User: What surface of the target does this antibody Fv cover?
The target is a three-helix bundle dimerization domain-containing protein from Mycobacteriales: MTTDEEIRQVGHVVERLVRKHPEVAREAIAAAVHDAHSHFDGCRIRDFVPLFVERRAHEQLRSGMRTIVKMSAGAAL
The starting VH and VL are: VH: DVQLKQSGPGLVQPSQSLSITCTVSGFSLADNSIHWVRQSPGKGLEWLGVIASDGGTEYNAAFISRLTISKDNSKSQVFFKMNSLQANDTGIYYCGRLSYTYSIQYWGQGTSVTVSS VL: DIQMTQTTSSLSASLGDRVTISCRASQDIDDHLNWYQQKPDGTVKLLIYYADSLESGVPSRFSGSGSGTDYSLTISNLEQEDIATYFCQQHYTYYLTFGGGTKLEIK

Advisor: It covers the helical stretch from D47 to E59, including hydrophobic F48, P50, L51 and F52. Around this lie the N-terminal M1, helix residues E5, Q9, R16 and K20, and loop residues R44 and I45. Target residues have no prefix, while H: and L: mark the binder's heavy and light chains, each numbered sequentially. All structures and outcomes here are computed predictions, untested by experiment.

User: H:T101, in CDR-H3, has no stable contact with the target. Is H:T101D likely to harm binding?

Advisor: Yes, it is likely harmful. The mutant cannot be placed reliably on the target. No lost contact explains this, though a new charge between the contacting residues H:Y100 and H:Y102 might disturb the loop.

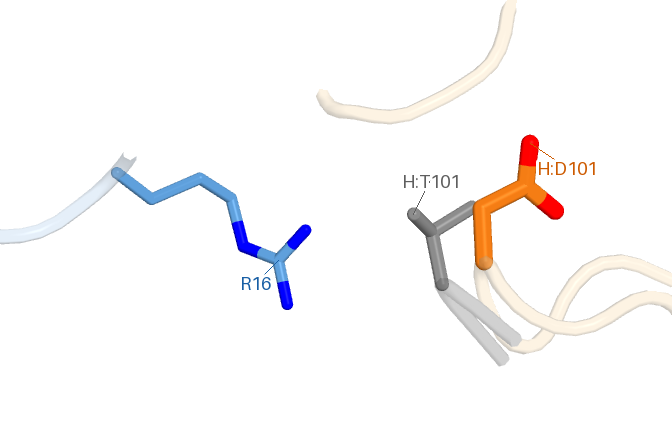
H:T101D near R16, with the old side chain in gray, the new one in orange and target residues in blue. These views use one predicted model apiece and draw its polar contacts as dashes; the description keeps to bonds found in a majority of the models.

User: H:D31, in CDR-H1, grazes M1 and T2. Would H:D31G bind any differently in the model?

Advisor: No, essentially no differently. The glycine forms a backbone-to-backbone hydrogen bond with M1, while H:E58 loses contact with I45. The aspartate side chain seems dispensable, so I keep the starting design.

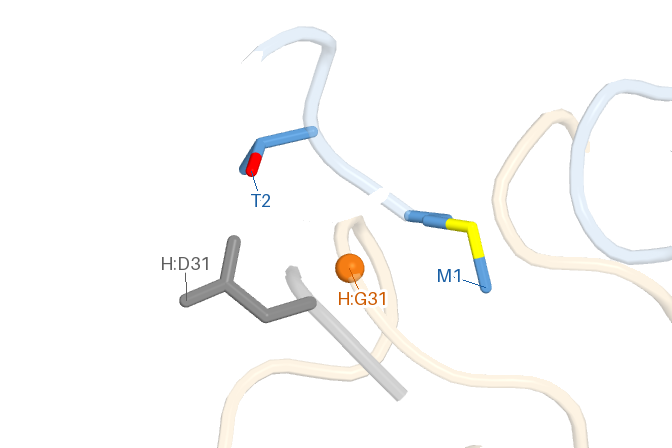
H:D31G with M1 and T2.

User: H:G56, in CDR-H2, brushes R44 and I45, and H:Y100 lies against M1, E5 and Q9. Determine whether predicted binding rises after H:G56D+H:Y100H.

Advisor: No, it falls, and the model finds no convincing placement. A smaller, more polar histidine may cover the target's N-terminal patch poorly, but this pair alone cannot assign the blame.

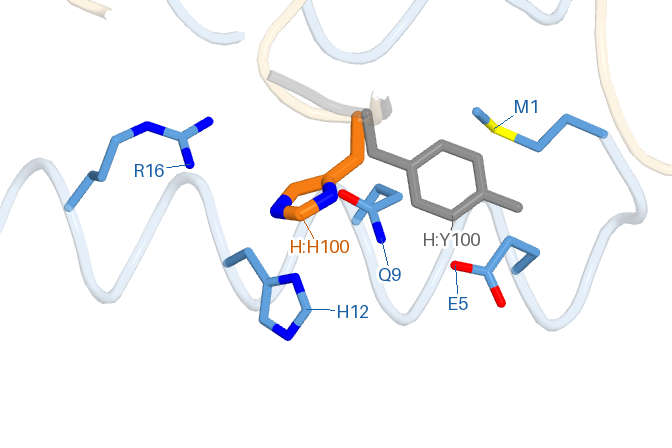
H:Y100H, overlaid on the earlier design's pose, with M1, E5, Q9, H12 and R16.

User: L:D30, in CDR-L1, touches H58. L:Y50, in CDR-L2, rests against R16 and hydrogen-bonds to E54. True or false: L:D30Y+L:Y50N is predicted to outperform the starting design.

Advisor: False, it would underperform, with its position on the target uncertain. Asparagine lacks tyrosine's reach and the flat face that suits an arginine, which is a plausible cause, although L:D30Y could contribute.

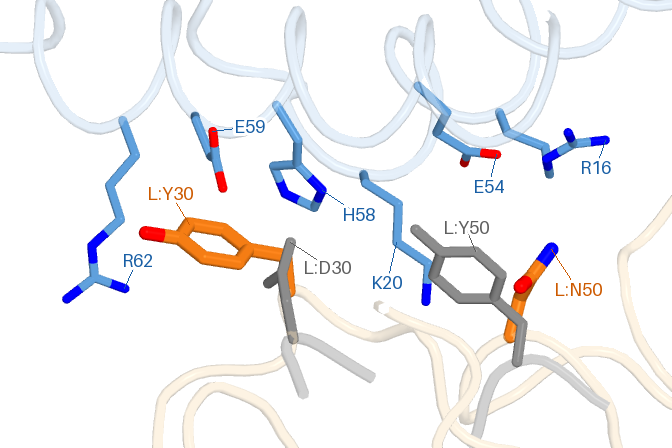
L:D30Y+L:Y50N with R16, K20, E54, H58, E59 and R62.

User: H:T57, in CDR-H2, lightly touches R44 and I45, while L:Y94, in CDR-L3, sits against F48 and F52. Predicted gain, loss or no change from H:T57A+L:Y94H?

Advisor: Gain, making this the best design so far. H:A57 has no lasting contact, and L:H94 retains both phenylalanines. Elsewhere, L:H32 now meets E54 and hydrogen-bonds to it. The smaller side chains may let the light chain settle better, but neither mutation can take sole credit.

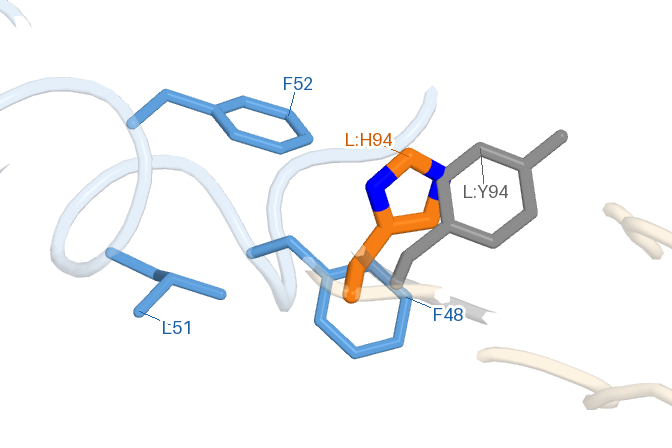
L:Y94H with F48, L51 and F52.

User: H:Y100 still lies against M1, E5 and Q9. Does H:Y100F leave predicted affinity intact?

Advisor: Yes, it is intact. Phenylalanine meets the same residues, and the backbone of L:D30 gains a hydrogen bond to K20. The ring appears to do the work without needing the hydroxyl. With nothing gained overall, tyrosine stays.

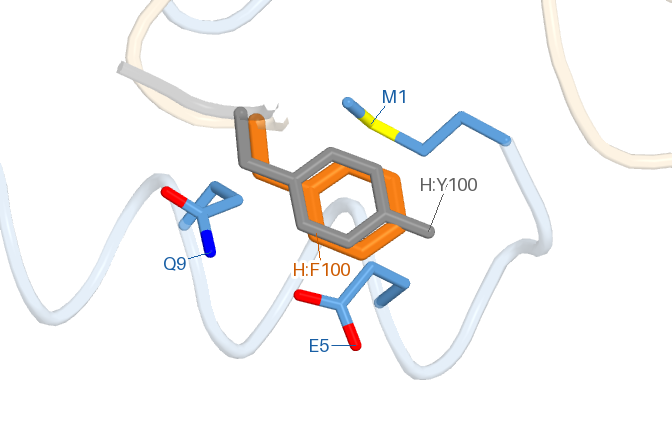
H:Y100F with M1, E5 and Q9.

User: L:Y50 now both rests against and hydrogen-bonds to R16. L:Y92, in CDR-L3, lies along R55 and hydrogen-bonds to E59. Is L:Y50W+L:Y92F likely to be harmful?

Advisor: Yes, likely harmful, and no dependable binding mode emerges. Both positions remain aromatic but lose their hydroxyls, and tryptophan adds bulk. Lost hydrogen bonds or crowding could be responsible.

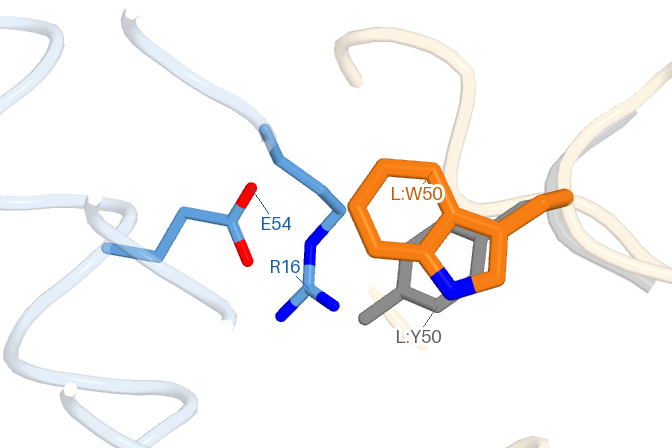
L:Y50W, overlaid on the earlier design's pose, with R16 and E54.

User: L:D31, in CDR-L1, forms a salt bridge with K20, and L:H94 touches F48 and F52. Would L:D31K+L:H94F be expected to bind differently from the best design so far?

Advisor: Yes, much more weakly, and the model cannot settle on a complex. Lysine would replace an attraction to K20 with repulsion. That seems the likelier cause, since the similar tyrosine was accommodated at L:94, but the mutations are not separated.

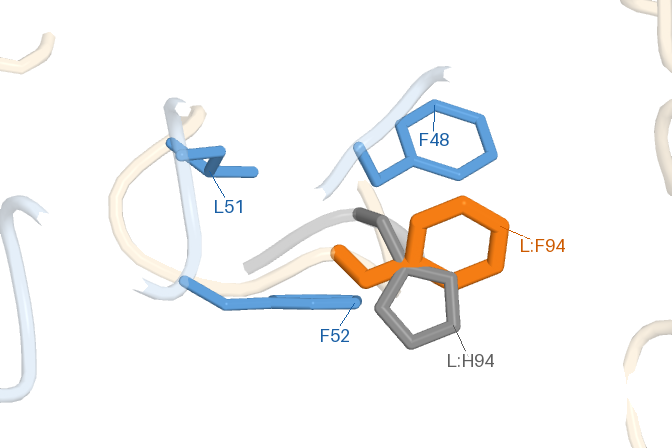
L:H94F, overlaid on the earlier design's pose, with F48, L51 and F52.

User: H:N32, in CDR-H1, grazes D47, and H:D54, in CDR-H2, grazes R44 and I45. Determine whether predicted binding rises after H:N32Y+H:D54K.

Advisor: Yes, it rises, and both mutations join the best design so far. H:Y32 only brushes M1 and D47, H:K54 brushes M1, and H:E58 loses contact with I45. These contacts don't explain the improvement.

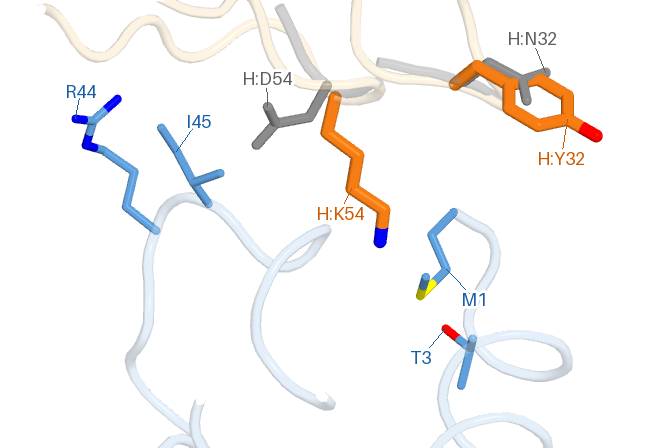
H:N32Y+H:D54K with M1, T3, R44 and I45.

User: H:Y100 covers M1, E5 and Q9, and L:Y50 holds R16 through packing and a hydrogen bond. True or false: H:Y100Q+L:Y50K would outperform the best design so far in the model.

Advisor: False, it would underperform badly, with no trustworthy placement. Two rings give way to flexible polar chains, and the lysine would bring positive charge toward R16. Either change could be costly.

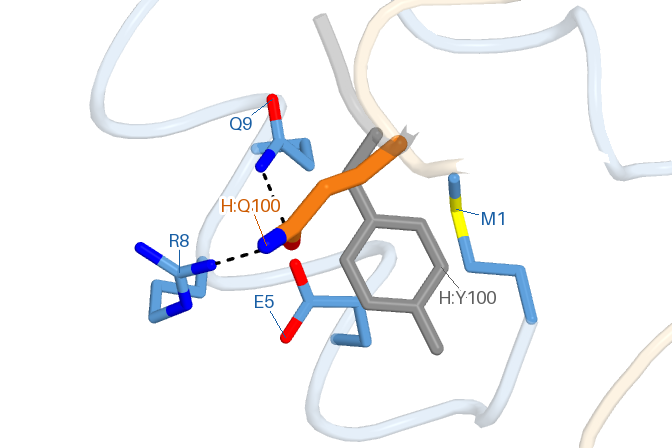
H:Y100Q with M1, E5, R8 and Q9.

User: L:H91, in CDR-L3, only just reaches L51. Predicted gain, loss or no change from L:H91M?

Advisor: Gain, so it is carried forward. Methionine nestles against F48 and L51, and H:V50 regains contact with F48, although H:Y102 loses its hydrogen bond to the L51 backbone. A flexible nonpolar chain probably fills this hydrophobic spot better than histidine.

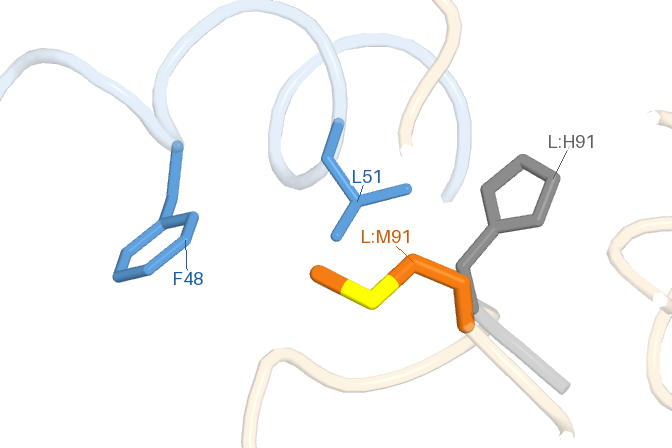
L:H91M with F48 and L51.

User: With L:M91 against F48 and L51, does L:M91S leave predicted affinity intact?

Advisor: No, it drops. Serine leaves F48 and makes only slight contact with L51. Like histidine, it is polar and engages the patch poorly, which supports a need for nonpolar bulk. Methionine stays.

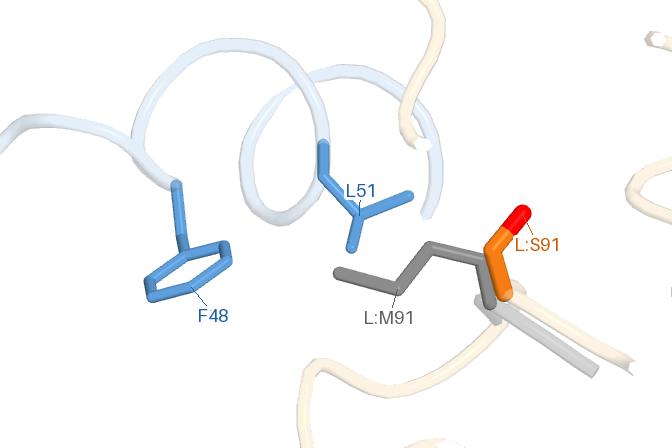
L:M91S with F48 and L51.

User: H:A52, in CDR-H2, sits against I45. L:D30 touches H58 and forms a salt bridge with K20, but lies near the similarly charged E54. Is H:A52G+L:D30W likely to be harmful?

Advisor: No, it is likely beneficial, and becomes the best design so far. H:G52 skims I45 and D47, L:W30 rests against H58, and H:Y102 recovers its hydrogen bond to the L51 backbone. Tryptophan gives up both the attraction and the repulsion, while glycine may let CDR-H2 settle differently. This mutant doesn't show which matters.

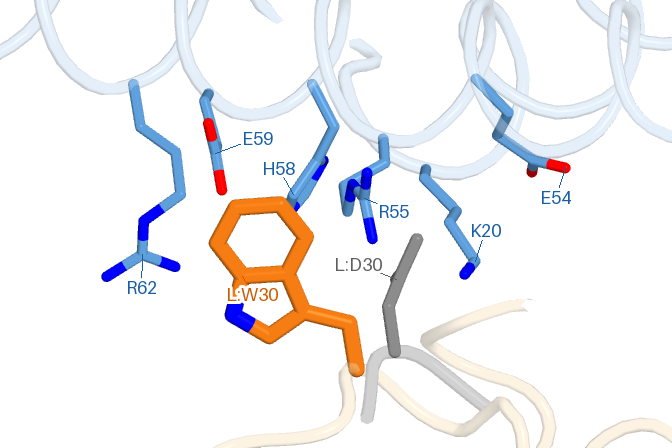
L:D30W with K20, E54, R55, H58, E59 and R62.

User: H:G56 now just brushes I45. Would H:G56D alone change predicted binding?

Advisor: No, binding is essentially the same in the model, so glycine stays. The aspartate lies against R44 without evident benefit. Its tolerance here points to H:Y100H as the problem in the earlier pair, although the surrounding sequence has changed.

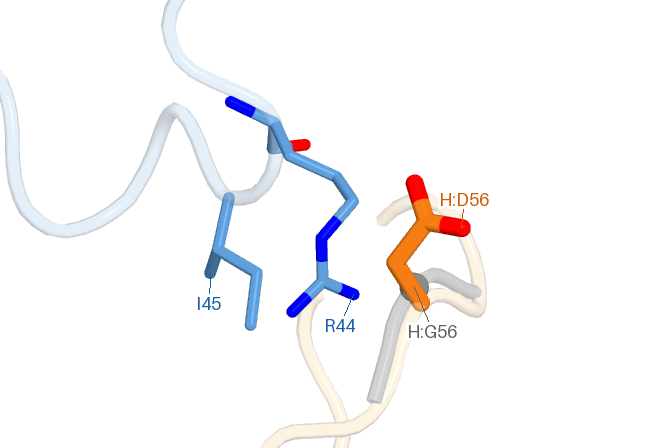
H:G56D with R44 and I45.

User: H:S53, in CDR-H2, hydrogen-bonds to the M1 backbone, and to D47 through both its side chain and its backbone. Determine whether predicted binding rises after H:S53P.

Advisor: No, it falls sharply, and the complex becomes uncertain. Proline has neither a hydroxyl nor a backbone NH to donate, so it probably dismantles this network and may also distort the loop.

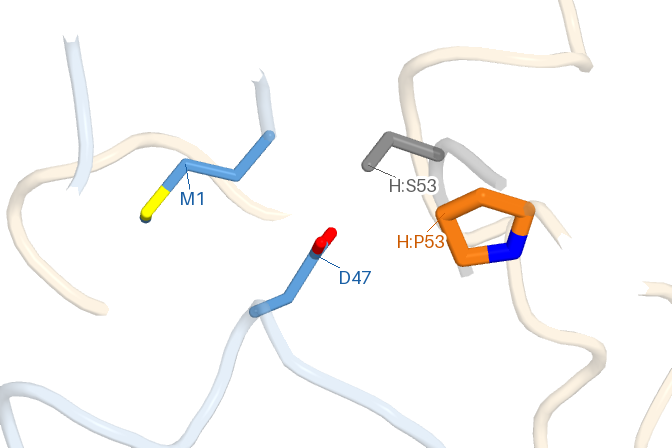
H:S53P with M1 and D47.

User: L:W30 rests against H58. L:Y92 lies along R55, bonds to it through the backbone, and hydrogen-bonds to E59. True or false: L:W30D+L:Y92G is predicted to outperform the best design so far.

Advisor: False, it would underperform. L:D30 restores the K20 salt bridge and both touches and hydrogen-bonds to H58, but L:G92 merely skims L51, F52 and R55. L:H32 picks up L51 and R55, and H:E58 picks up I45, while L:H94 loses F48 and H:Y102 loses its L51 hydrogen bond. Removing the tyrosine probably costs more than this rearrangement recovers.

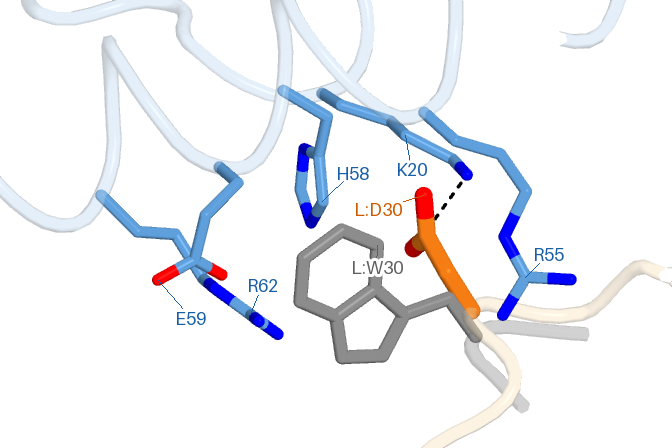
L:W30D with K20, R55, H58, E59 and R62.

User: H:D31 now shares a backbone hydrogen bond with M1, and L:M91 sits against L51. Predicted gain, loss or no change from H:D31N+L:M91S?

Advisor: Loss. H:N31 keeps the backbone bond, but L:S91 hardly reaches L51, and H:Y102 loses contact with P50. Serine was already unfavorable alone, so it is the likely cause.

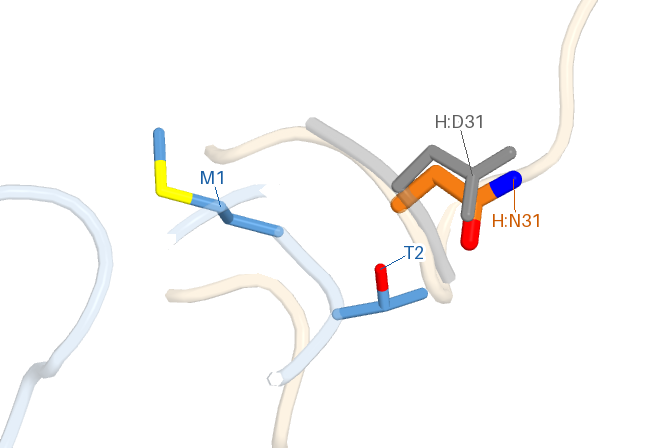
H:D31N with M1 and T2.

User: H:G56 brushes I45, and L:W30 rests against H58. Does H:G56D+L:W30D leave predicted affinity intact?

Advisor: Yes, it is intact, and the best design so far stands. H:D56 forms a salt bridge with R44. L:D30 touches H58 and gains a salt bridge and backbone hydrogen bond to K20, but again sits near E54. Since H:G56D alone was neutral, aspartate and tryptophan seem comparable at L:30. That suggests L:Y92G drove the earlier loss, and H:A52G may have driven the earlier gain.

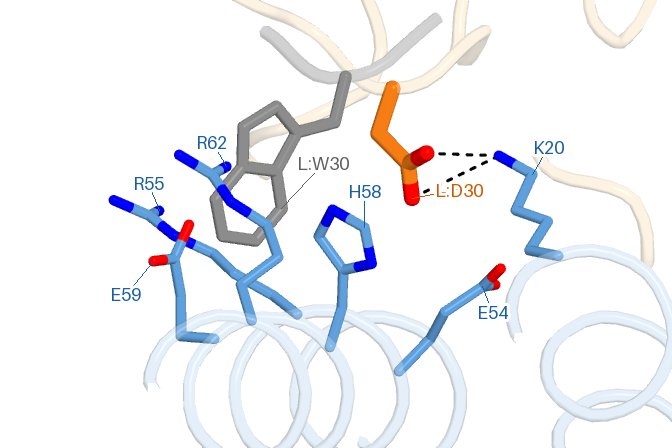
L:W30D with K20, E54, R55, H58, E59 and R62.

User: Which design is best overall?

Advisor: The one carrying H:N32Y+H:A52G+H:D54K+H:T57A+L:D30W+L:H91M+L:Y94H. It is predicted to bind far better than the start, with a confidently modelled interface.
Its sequences are: VH: DVQLKQSGPGLVQPSQSLSITCTVSGFSLADYSIHWVRQSPGKGLEWLGVIGSKGGAEYNAAFISRLTISKDNSKSQVFFKMNSLQANDTGIYYCGRLSYTYSIQYWGQGTSVTVSS VL: DIQMTQTTSSLSASLGDRVTISCRASQDIWDHLNWYQQKPDGTVKLLIYYADSLESGVPSRFSGSGSGTDYSLTISNLEQEDIATYFCQQMYTHYLTFGGGTKLEIK

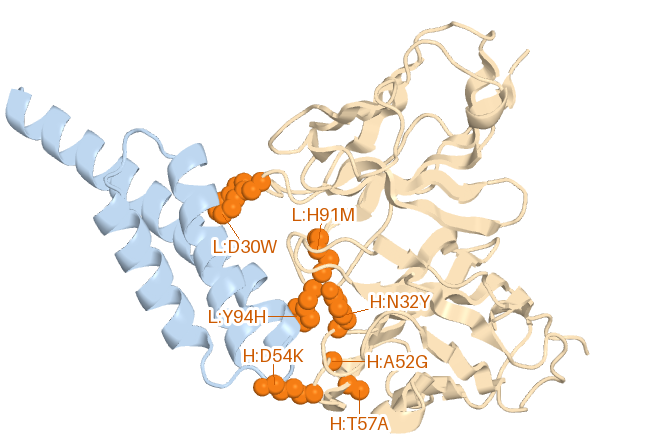
The final complex, with the target in pale blue, the binder in pale orange and side chains that differ from the start as orange spheres.

User: What does this target want from a binder?

Advisor: The predictions favor a close-fitting cover for F48, P50, L51 and F52, supplied by H:H35, H:V50, H:Y102, L:H94 and a nonpolar side chain at L:91, where methionine beats histidine and serine. They favor serine at H:53 to hydrogen-bond with M1 and D47, and tyrosine or phenylalanine at H:100 over M1, E5 and Q9.

On the charged rim, they favor keeping L:Y50 against R16, L:Y92 against R55 and E59, and an acidic L:31 toward K20, though that evidence comes from paired mutations. H:31, H:56 and L:30 appear more forgiving, and extra salt bridges at the edge bring no clear benefit.

The changes to avoid are proline at H:53, aspartate at H:101 and serine at L:91. Less certainly, the predictions also disfavor replacing the contacting aromatic rings with polar chains or glycine, and placing lysine opposite R16 or K20.